Mutations in a nanobody modeled against a peptidase M15A domain protein

The starting design was a 123-residue nanobody (VHH) modeled against a Peptidase M15A C-terminal domain-containing protein, of which the target sequence may represent one domain. All structures were computed, and every binding outcome is a prediction drawn from them rather than a measurement. Numbering runs sequentially along each chain and follows no antibody scheme.

Target: MYKYFTEEELVCRHCNEVGMNDQFMQKVDALRERLGFSFPVNSAYRCPEHPIEARKASPGAHASGRAIDIGVSHERAYRLVQGALEAGFTGIGISQKGPTRFIHIDDLEDSESRPRPHIWSY

Starting nanobody: QVQLVESGGGLVQAGGSLRLSCTASGRTDSIWNVAWFRQAPGKERDRVSAINLVRGYTWYHDSVKGRFTISRDNAKNTVYLQMNSLKPEDTAVYYCAARARGKFTGRGQYDYWGQGTQVTVSS

This is the structural model for those sequences.
């Protein structure tokens, strides 16, 4: 159970099923508590059949249940990146252009196909 | 504190159509996800389709894509399953199920279940 997140906002939008890693979500919940502002969930778990995941040769970050896209911008996006780095999240994706802005965070390990720690932009 | 009642089952010839209804009563504002399941004799219960009542997302099992459509009427607290181009293998008891807000029910688990309605597709 998480203080700031519901099952309904974390499920895969394709299959409507639960898949978030509990330890990962405990870290996200604690980060939300510490930062003190809303974390709108743009995307969380994606099942293997999700259109984005089904195209991949291997499961992406969201398919592991250890990634979340948080719909914040400007100052809140800046503070989220700072807080995520301090909390030990290893993947930071920046989408701060256009009308739909978010920050991706994940805690995945370094691998040949997915370097970590890593920051990227969309 | 939510009751689900299915209706609309029956006997239909292959190629025909049926519309199932799942009507919720009680604290209907406390559910966020409704799914249709089916169970044929000697088989496990399988999820056929689902709808997210908050965001509108829908899901379909591959065996029914393009033939079945899930929809809702919020004013009537009813979720529908329109079943077209029915096949003998669609014969099963169909159940509706719902997940409650504010619970962590878990993967594959549902908080409320209907009694089921029989669908029989003859060749």
């Amino acid at each position: 159970m998480y203080k700031y997140f519901t099952e309904e906002e974390l499920v895969c939008r394709h299959c409507n099923e639960v898949g978030m890693n509990d330890q990962f979500m405990q870290k996200v919940d604690a980060l939300r508590e510490r930062l003190g502002f809303s974390f709108p969930v743009n995307s969380a778990y994606r099942c293997p059949e999700h259109p984005i995941e089904a195209r991949k040769a291997s499961p992406g970050a969201h398919a592991s249940g250890r990634a979340i896209d948080i719909g914040v911008s400007h100052e809140r996006a800046y503070r989220l990146v700072q807080g995520a780095l301090e909390a030990g999240f290893t993947g930071i994706g920046i989408s701060q252009k256009g009308p739909t802005r978010f920050i991706h965070i994940d805690d995945l390990e370094d691998s040949e196909s997915r370097p970590r720690p890593h920051i990227w932009s969309y | 504190q939510v009751q689900l009642v299915e209706s609309g089952g029956g006997l239909v010839q292959a190629g025909g159509s049926l519309r199932l209804s799942c009507t919720a009563s009680g604290r209907t504002d406390s559910i966020w996800n409704v799914a249709w399941f089916r169970q044929a004799p000697g088989k496990e219960r399988d999820r056929v389709s689902a709808i997210n009542l908050v965001r509108g997302y829908t899901w379909y099992h591959d065996s029914v894509k393009g033939r079945f459509t899930i929809s809702r009427d919020n004013a009537k607290n009813t979720v529908y399953l329109q079943m077209n181009s029915l096949k003998p293998e669609d014969t099963a008891v169909y159940y509706c199920a719902a997940r409650a807000r504010g619970k962590f029910t878990g993967r594959g688990q549902y908080d409320y279940w209907g009694q089921g309605t029989q669908v029989t597709v003859s060749s």

The nanobody sat over a short target helix, E7 to L10, and the following loop, V11 to G19. In CDR1, W32 lay against target E7, E8 and V11. In CDR2, R55 and Y57 were beside target R13, and W59 covered target H14 and C15. Framework R47 hydrogen-bonded to the backbone of that cysteine. In CDR3, R99 and R101 formed salt bridges with target E17 and E8, respectively, while residues 104 to 108 touched both the target's N-terminal region and its E17 and V18. Each step mutated the best design so far, the incumbent, and was compared with it.

The first step, G108A in CDR3, was strongly disfavored by the calculation. G108 had made a backbone hydrogen bond to target E17, and the alanine variant could not be placed on the target with confidence. Alanine keeps the same backbone groups, so the likely problem was a lack of room for its methyl group or a loop conformation that requires glycine.

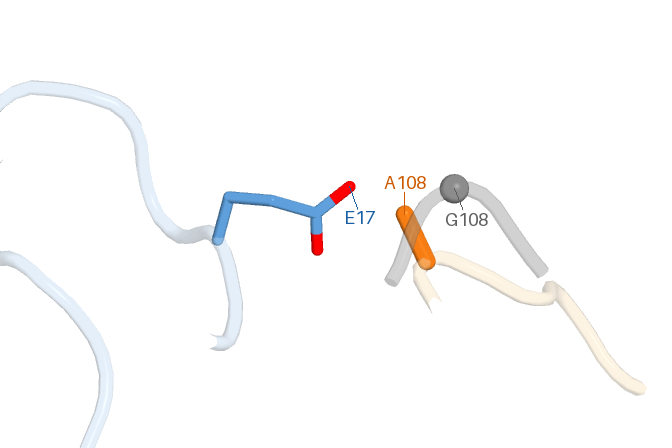
G108A near target E17, with the variant overlaid on the earlier pose; close-ups show the old side chain in gray, the new one in orange and target residues in blue. Only one of the repeated predictions is pictured each time, with dashes for its possible hydrogen bonds; a bond that most other predictions lack is treated as absent in the text.

R55K/W59Y in CDR2 left the score essentially unchanged, and the incumbent stayed. R55 had been near the like charge of target R13, whereas K55 rested against target E9. Y59 kept the contact with target C15 but not H14. Elsewhere, nanobody N52 and V54 gained contacts with target E8, and R99 lost its hydrogen bond to the target N16 backbone. Gains and losses may have canceled.

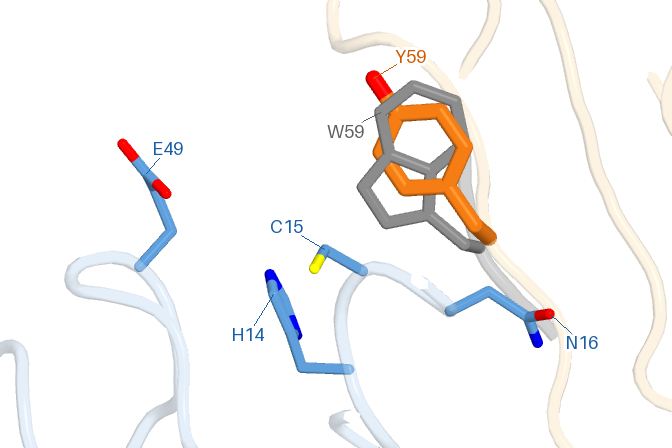
W59Y with target H14, C15, N16 and E49.

Y57E in CDR2 was far superior by the score and became the incumbent. Y57 had lain against target R13 and hydrogen-bonded to it. E57 kept the packing without that bond, and nanobody R55 now also packed against R13. A carboxylate plausibly suited this spot because it complemented the target arginine and offset the repulsion from R55.

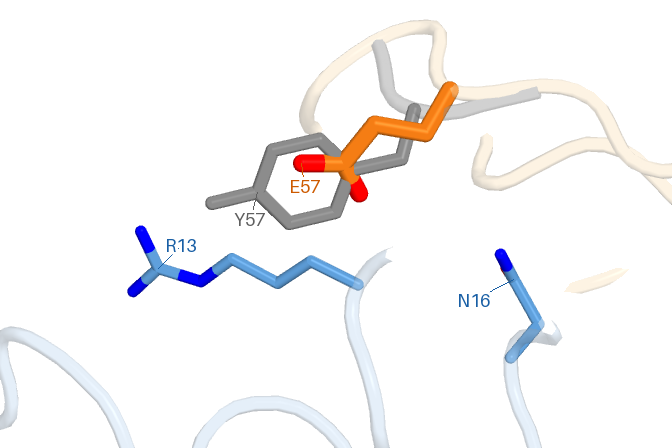
Y57E with target R13 and N16.

The calculation heavily disfavored W59D, also in CDR2. The tryptophan had covered target H14 and C15, and with aspartate no reliable binding arrangement emerged. Since tyrosine had been tolerated alongside R55K, this patch appeared to need a broad aromatic surface, which a short, charged side chain cannot supply.

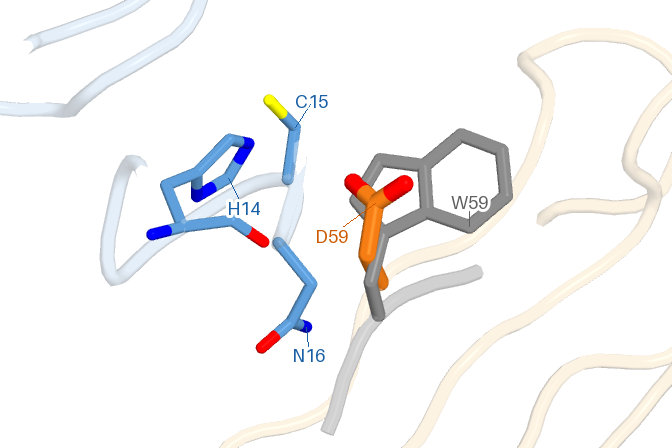
W59D with target H14, C15 and N16.

W32F/Q109S, in CDR1 and CDR3, was much inferior by the score. F32 still met target E7 and E8 but no longer reached V11, and the hydrogen bonding to target N16 was rearranged. Neither residue at nanobody position 109 made a lasting target contact. The smaller ring was the more obvious suspect, although an indirect effect of Q109S on its loop could not be excluded.

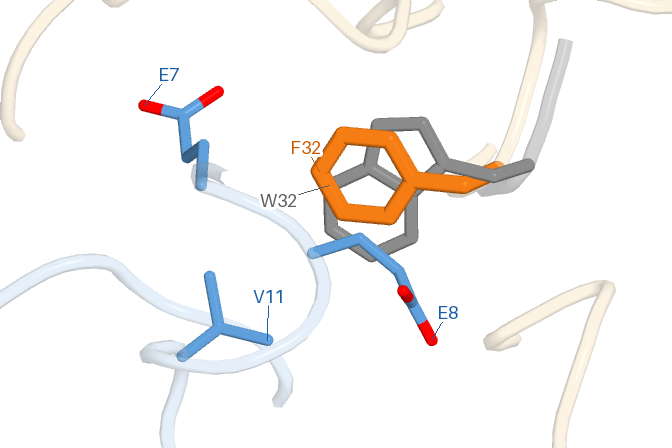
W32F with target E7, E8 and V11.

The next step, I51L/N52H in CDR2, was favored by the calculation, and both mutations were carried forward. Position 51 only grazed target N16 before and after. N52 had done little more, but H52 hydrogen-bonded to the target E8 backbone and, through its own backbone, to target N16. Nanobody A50 gained packing on N16, and V54 and R55 gained contacts with E8, while F104 lost target F5 and T6. The contacts pointed to histidine as a link between the target's helix and loop, though it was not tested alone.

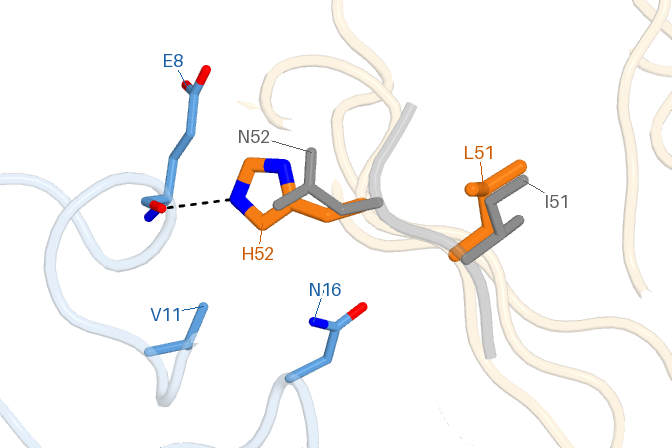
N52H and I51L with target E8, V11 and N16.

H52N/E57Y, which restored two starting residues, was disfavored by a wide margin. N52 made only marginal contact with target E8 and N16. Y57 still lay against target R13 but could not replace the salt bridge that E57 made with it in the incumbent. Nanobody R55 also lost its packing on R13 and its hydrogen bonds to the target backbone at E8 and V11. These CDR2 residues appeared to work as a network, and the cost could not be divided between the two reversions.

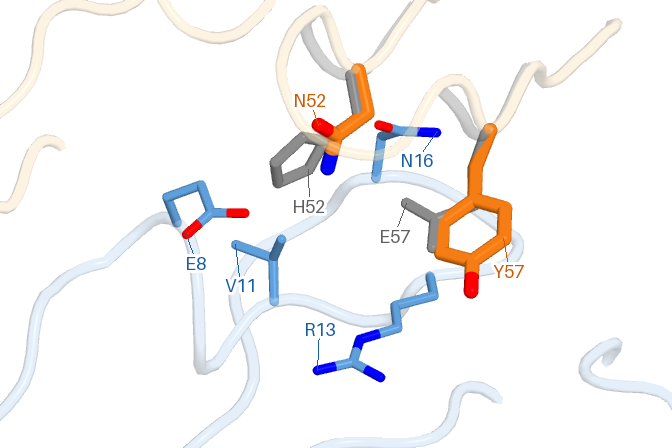
H52N and E57Y with target E8, V11, R13 and N16.

For E57Q/G108P the score was far inferior. The model found no dependable pose to replace the one in which E57 paired with target R13 and G108 bonded to target E17. Glutamine removes the negative charge, while proline restricts the backbone and lacks an amide hydrogen. Given the result with G108A, the proline alone may have been enough.

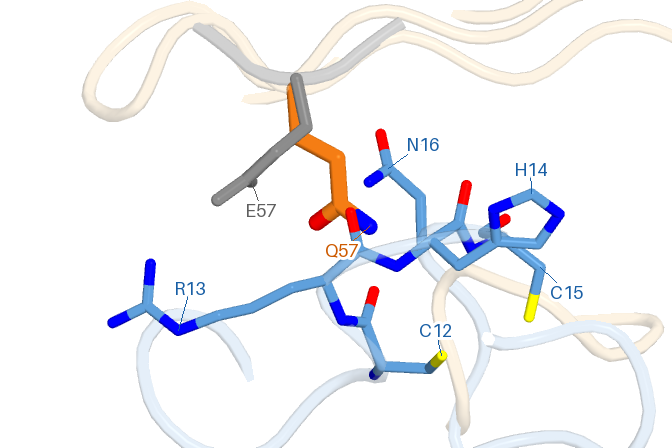
E57Q overlaid on the earlier pose, with target C12, R13, H14, C15 and N16.

L51F/R55L in CDR2 was sharply disfavored by the calculation. L51 had scarcely touched the target, but R55 had packed on target R13 and hydrogen-bonded to the backbone of target E8 and V11. The variant's placement was uncertain. A leucine side chain cannot donate those bonds, and the bulkier F51 might also have disturbed the base of the loop.

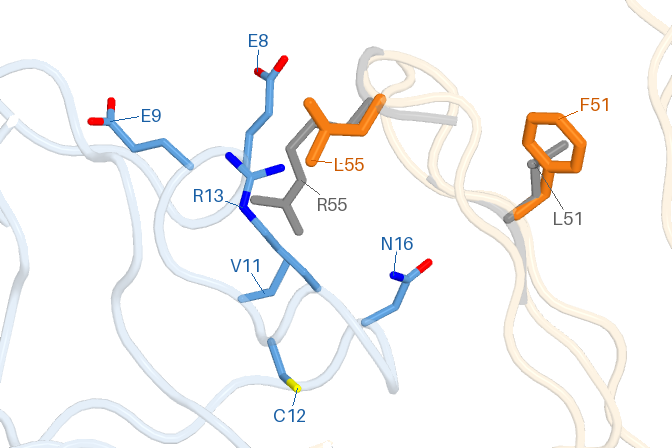
R55L and L51F overlaid on the earlier pose, with target E8, E9, V11, C12, R13 and N16.

R107Y/G108F in CDR3 proved greatly inferior by the score. R107 had lain along target E17 and V18, hydrogen-bonding to the V18 backbone and to target Y45, with G108 bonded to E17 beside it. The doubly aromatic variant had no well-defined binding mode. Phenylalanine at a position that had not accepted alanine was a plausible cause, so this step said little about R107Y itself.

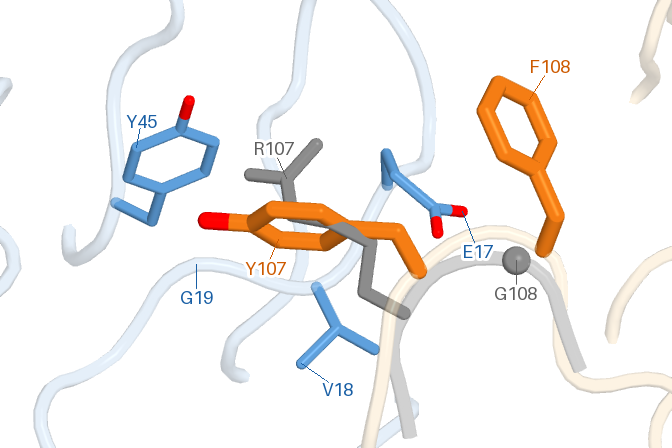
R107Y and G108F overlaid on the earlier pose, with target E17, V18, G19 and Y45.

The single CDR1 mutation W32K was strongly disfavored. Tryptophan had spanned target E7, E8 and V11, and the lysine variant did not settle into a credible pose. Although lysine could in principle pair with either glutamate, the site seemed to reward a wide ring over a complementary charge.

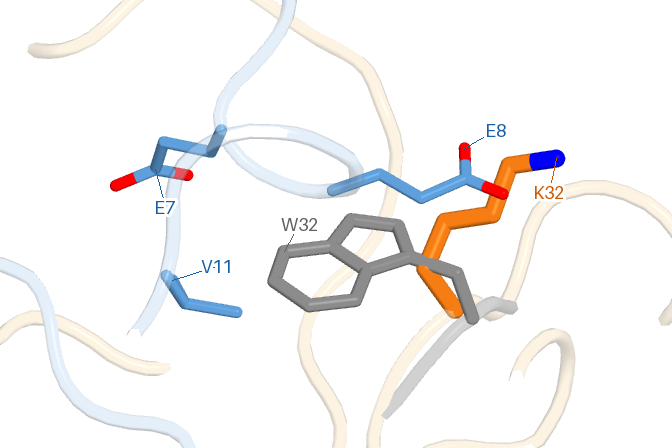
W32K overlaid on the earlier pose, with target E7, E8 and V11.

L51G/H52R was inferior by the score. G51, like leucine, only brushed target N16. R52 kept the hydrogen bond to the target E8 backbone, but it merely packed on N16 and brought a positive charge near target R13. Nanobody V54 lost its contact with E8, and R55 lost both bonds to the target backbone. A new salt bridge from R99 to target E7 did not compensate. Charge repulsion, a loop loosened by glycine, or both could account for the decline.

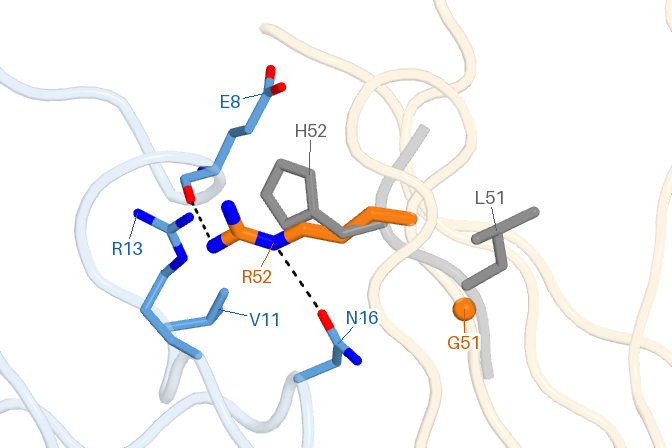
H52R and L51G with target E8, V11, R13 and N16.

The calculation disfavored H52S/K103Y, in CDR2 and CDR3, by a large margin. S52 hydrogen-bonded to target N16 but did not reach target E8. K103 had been in slight contact with target E7, and Y103 had no consistent partner. The salt bridges from nanobody E57 to target R13 and from R101 to target E8 disappeared, as did the R55 bond to target V11. Serine may have been too short to link helix and loop, although losing a lysine near the acidic helix could also have mattered.

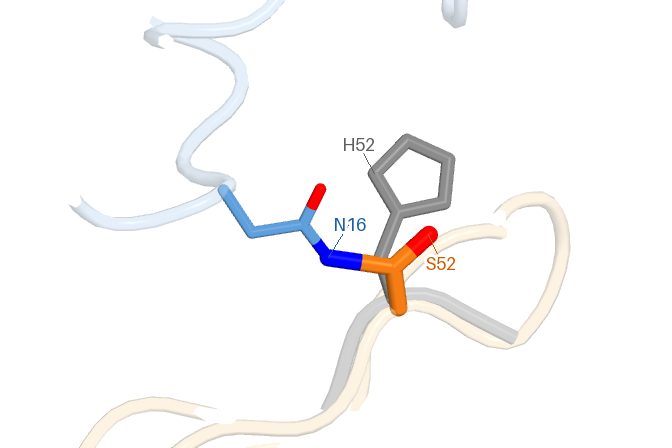
H52S with target N16, with the old binder overlaid on the new pose.

W32R/G106R, in CDR1 and CDR3, came out far inferior by the score. W32 had covered target E7, E8 and V11, and the G106 backbone had hydrogen-bonded to E7. With two arginines, the complex could not be modeled with confidence. As with W32K, positive charge apparently did not substitute for the ring, and the separate effect of G106R remained unknown.

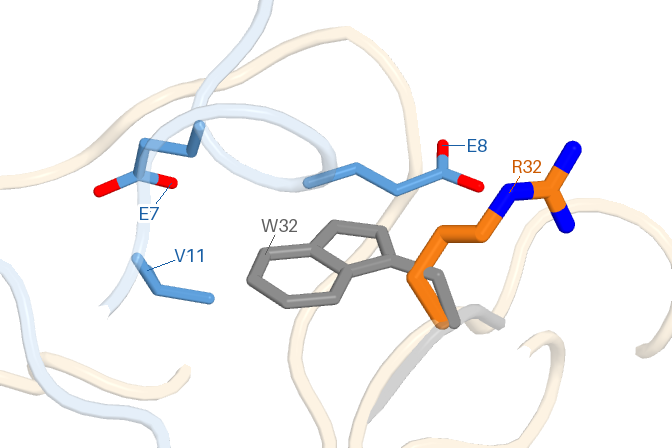
W32R overlaid on the earlier pose, with target E7, E8 and V11.

R55N/R99I, in CDR2 and CDR3, was heavily disfavored by the calculation. R55 had bonded to the target backbone at E8 and V11, and R99 had made a salt bridge with target E17 and a hydrogen bond to the target N16 backbone. No trustworthy pose remained. Asparagine probably lacked the reach of arginine, and isoleucine has no polar side-chain group, so either change could have been responsible.

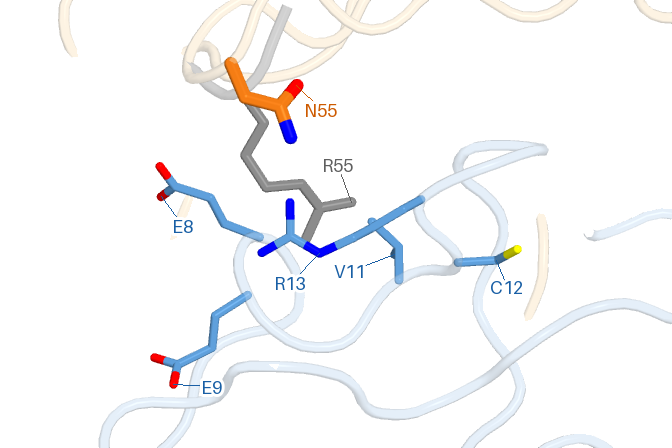
R55N overlaid on the earlier pose, with target E8, E9, V11, C12 and R13.

With N33Y/F104Y, in CDR1 and CDR3, the score was much inferior. N33 had hydrogen-bonded to target N16, F104 had rested on target E7, and the variant's position on the target was unresolved. A large ring at 33 may have crowded N16, whereas F104Y added only a hydroxyl group, but the two effects were not separated.

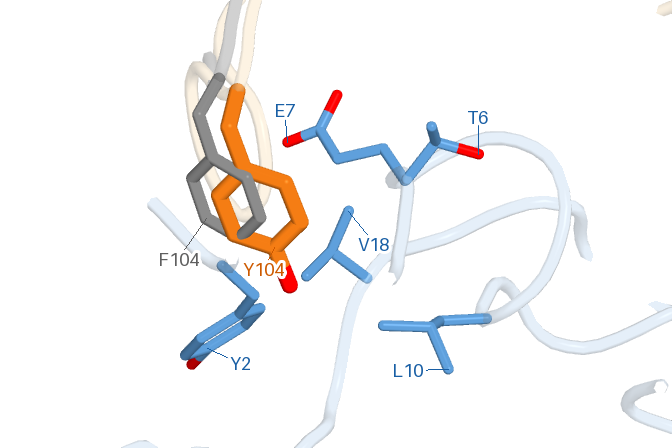
F104Y with target Y2, T6, E7, L10 and V18.

F104Q/G106Q in CDR3 was superior by the score and became the incumbent. Both positions gave up their contacts with target E7, leaving Q104 just touching target M1 and Q106 just touching target V18. Nanobody T105 traded its hydrogen bonds to E7 for packing against it. R55 gained a hydrogen bond to the target E9 backbone, while V54 lost contact with target E8. These contacts did not readily explain the gain, and neither glutamine could be credited alone.

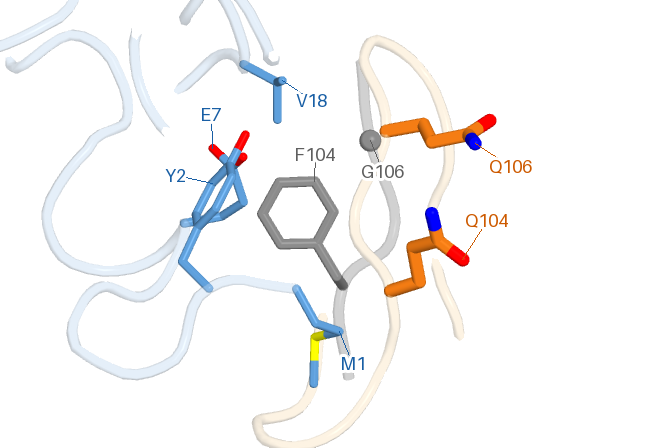
F104Q and G106Q with target M1, Y2, E7 and V18.

R107Y on its own was disfavored by the calculation. Y107 still lay against target E17 and V18, and nanobody T105 gained contact with V18, but the hydrogen bonds to the V18 backbone and to target Y45 were lost. The arginine therefore seemed to contribute through its guanidinium group, and perhaps its charge near E17, as well as through packing.

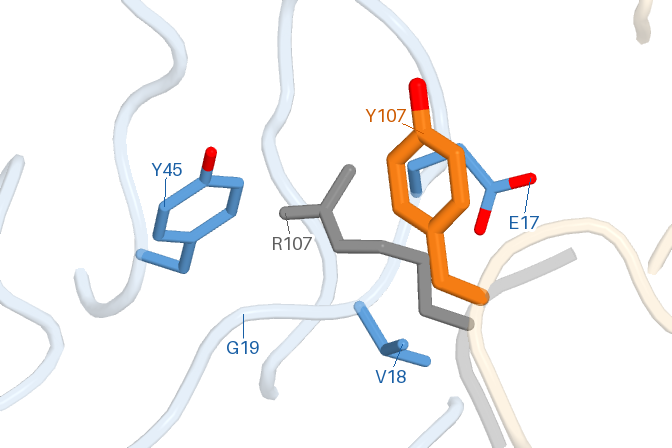
R107Y with target E17, V18, G19 and Y45.

The best design overall was I51L/N52H/Y57E/F104Q/G106Q. It was far superior to the starting design by the score, and its interface was predicted with confidence.

Final nanobody: QVQLVESGGGLVQAGGSLRLSCTASGRTDSIWNVAWFRQAPGKERDRVSALHLVRGETWYHDSVKGRFTISRDNAKNTVYLQMNSLKPEDTAVYYCAARARGKQTQRGQYDYWGQGTQVTVSS

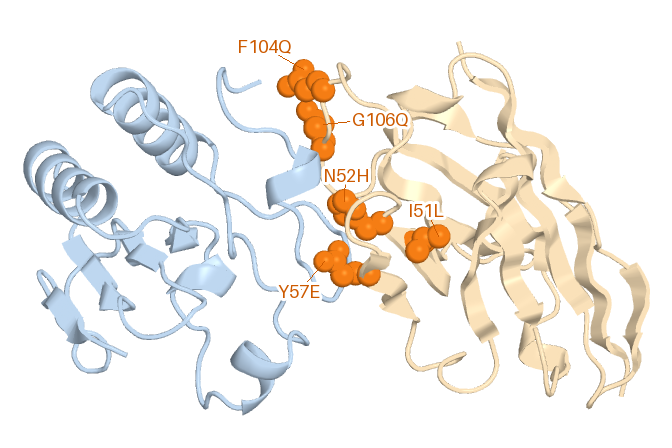
The final complex, with the target in pale blue, the nanobody in pale orange and the side chains that differ from the start as orange spheres.

Against this target, the predictions favored a binder that held both the acidic helix and the loop after it. They favored two aromatic surfaces: tryptophan at nanobody position 32 over target E7, E8 and V11, and tryptophan, or possibly tyrosine, at 59 over the target H14 and C15 patch. In CDR2 they favored glutamate at 57 opposite target R13, histidine at 52 between target E8 and N16, and a long hydrogen-bond donor at 55 to reach the target backbone. In CDR3 they favored arginine at 107 for target V18 and Y45, and glycine at 108 against target E17. Glutamines at 104 and 106 were favored as a pair despite little direct contact.

The final model also retained nanobody R99 and R101 paired with target E17 and E8, N33 bonded to target N16, and R47 bonded to the target C15 backbone, though none of these was mutated alone. The predictions argued against charged replacements for either tryptophan, against any of the tested side chains at 108, and against exchanging the hydrogen bonds of R107 for packing alone.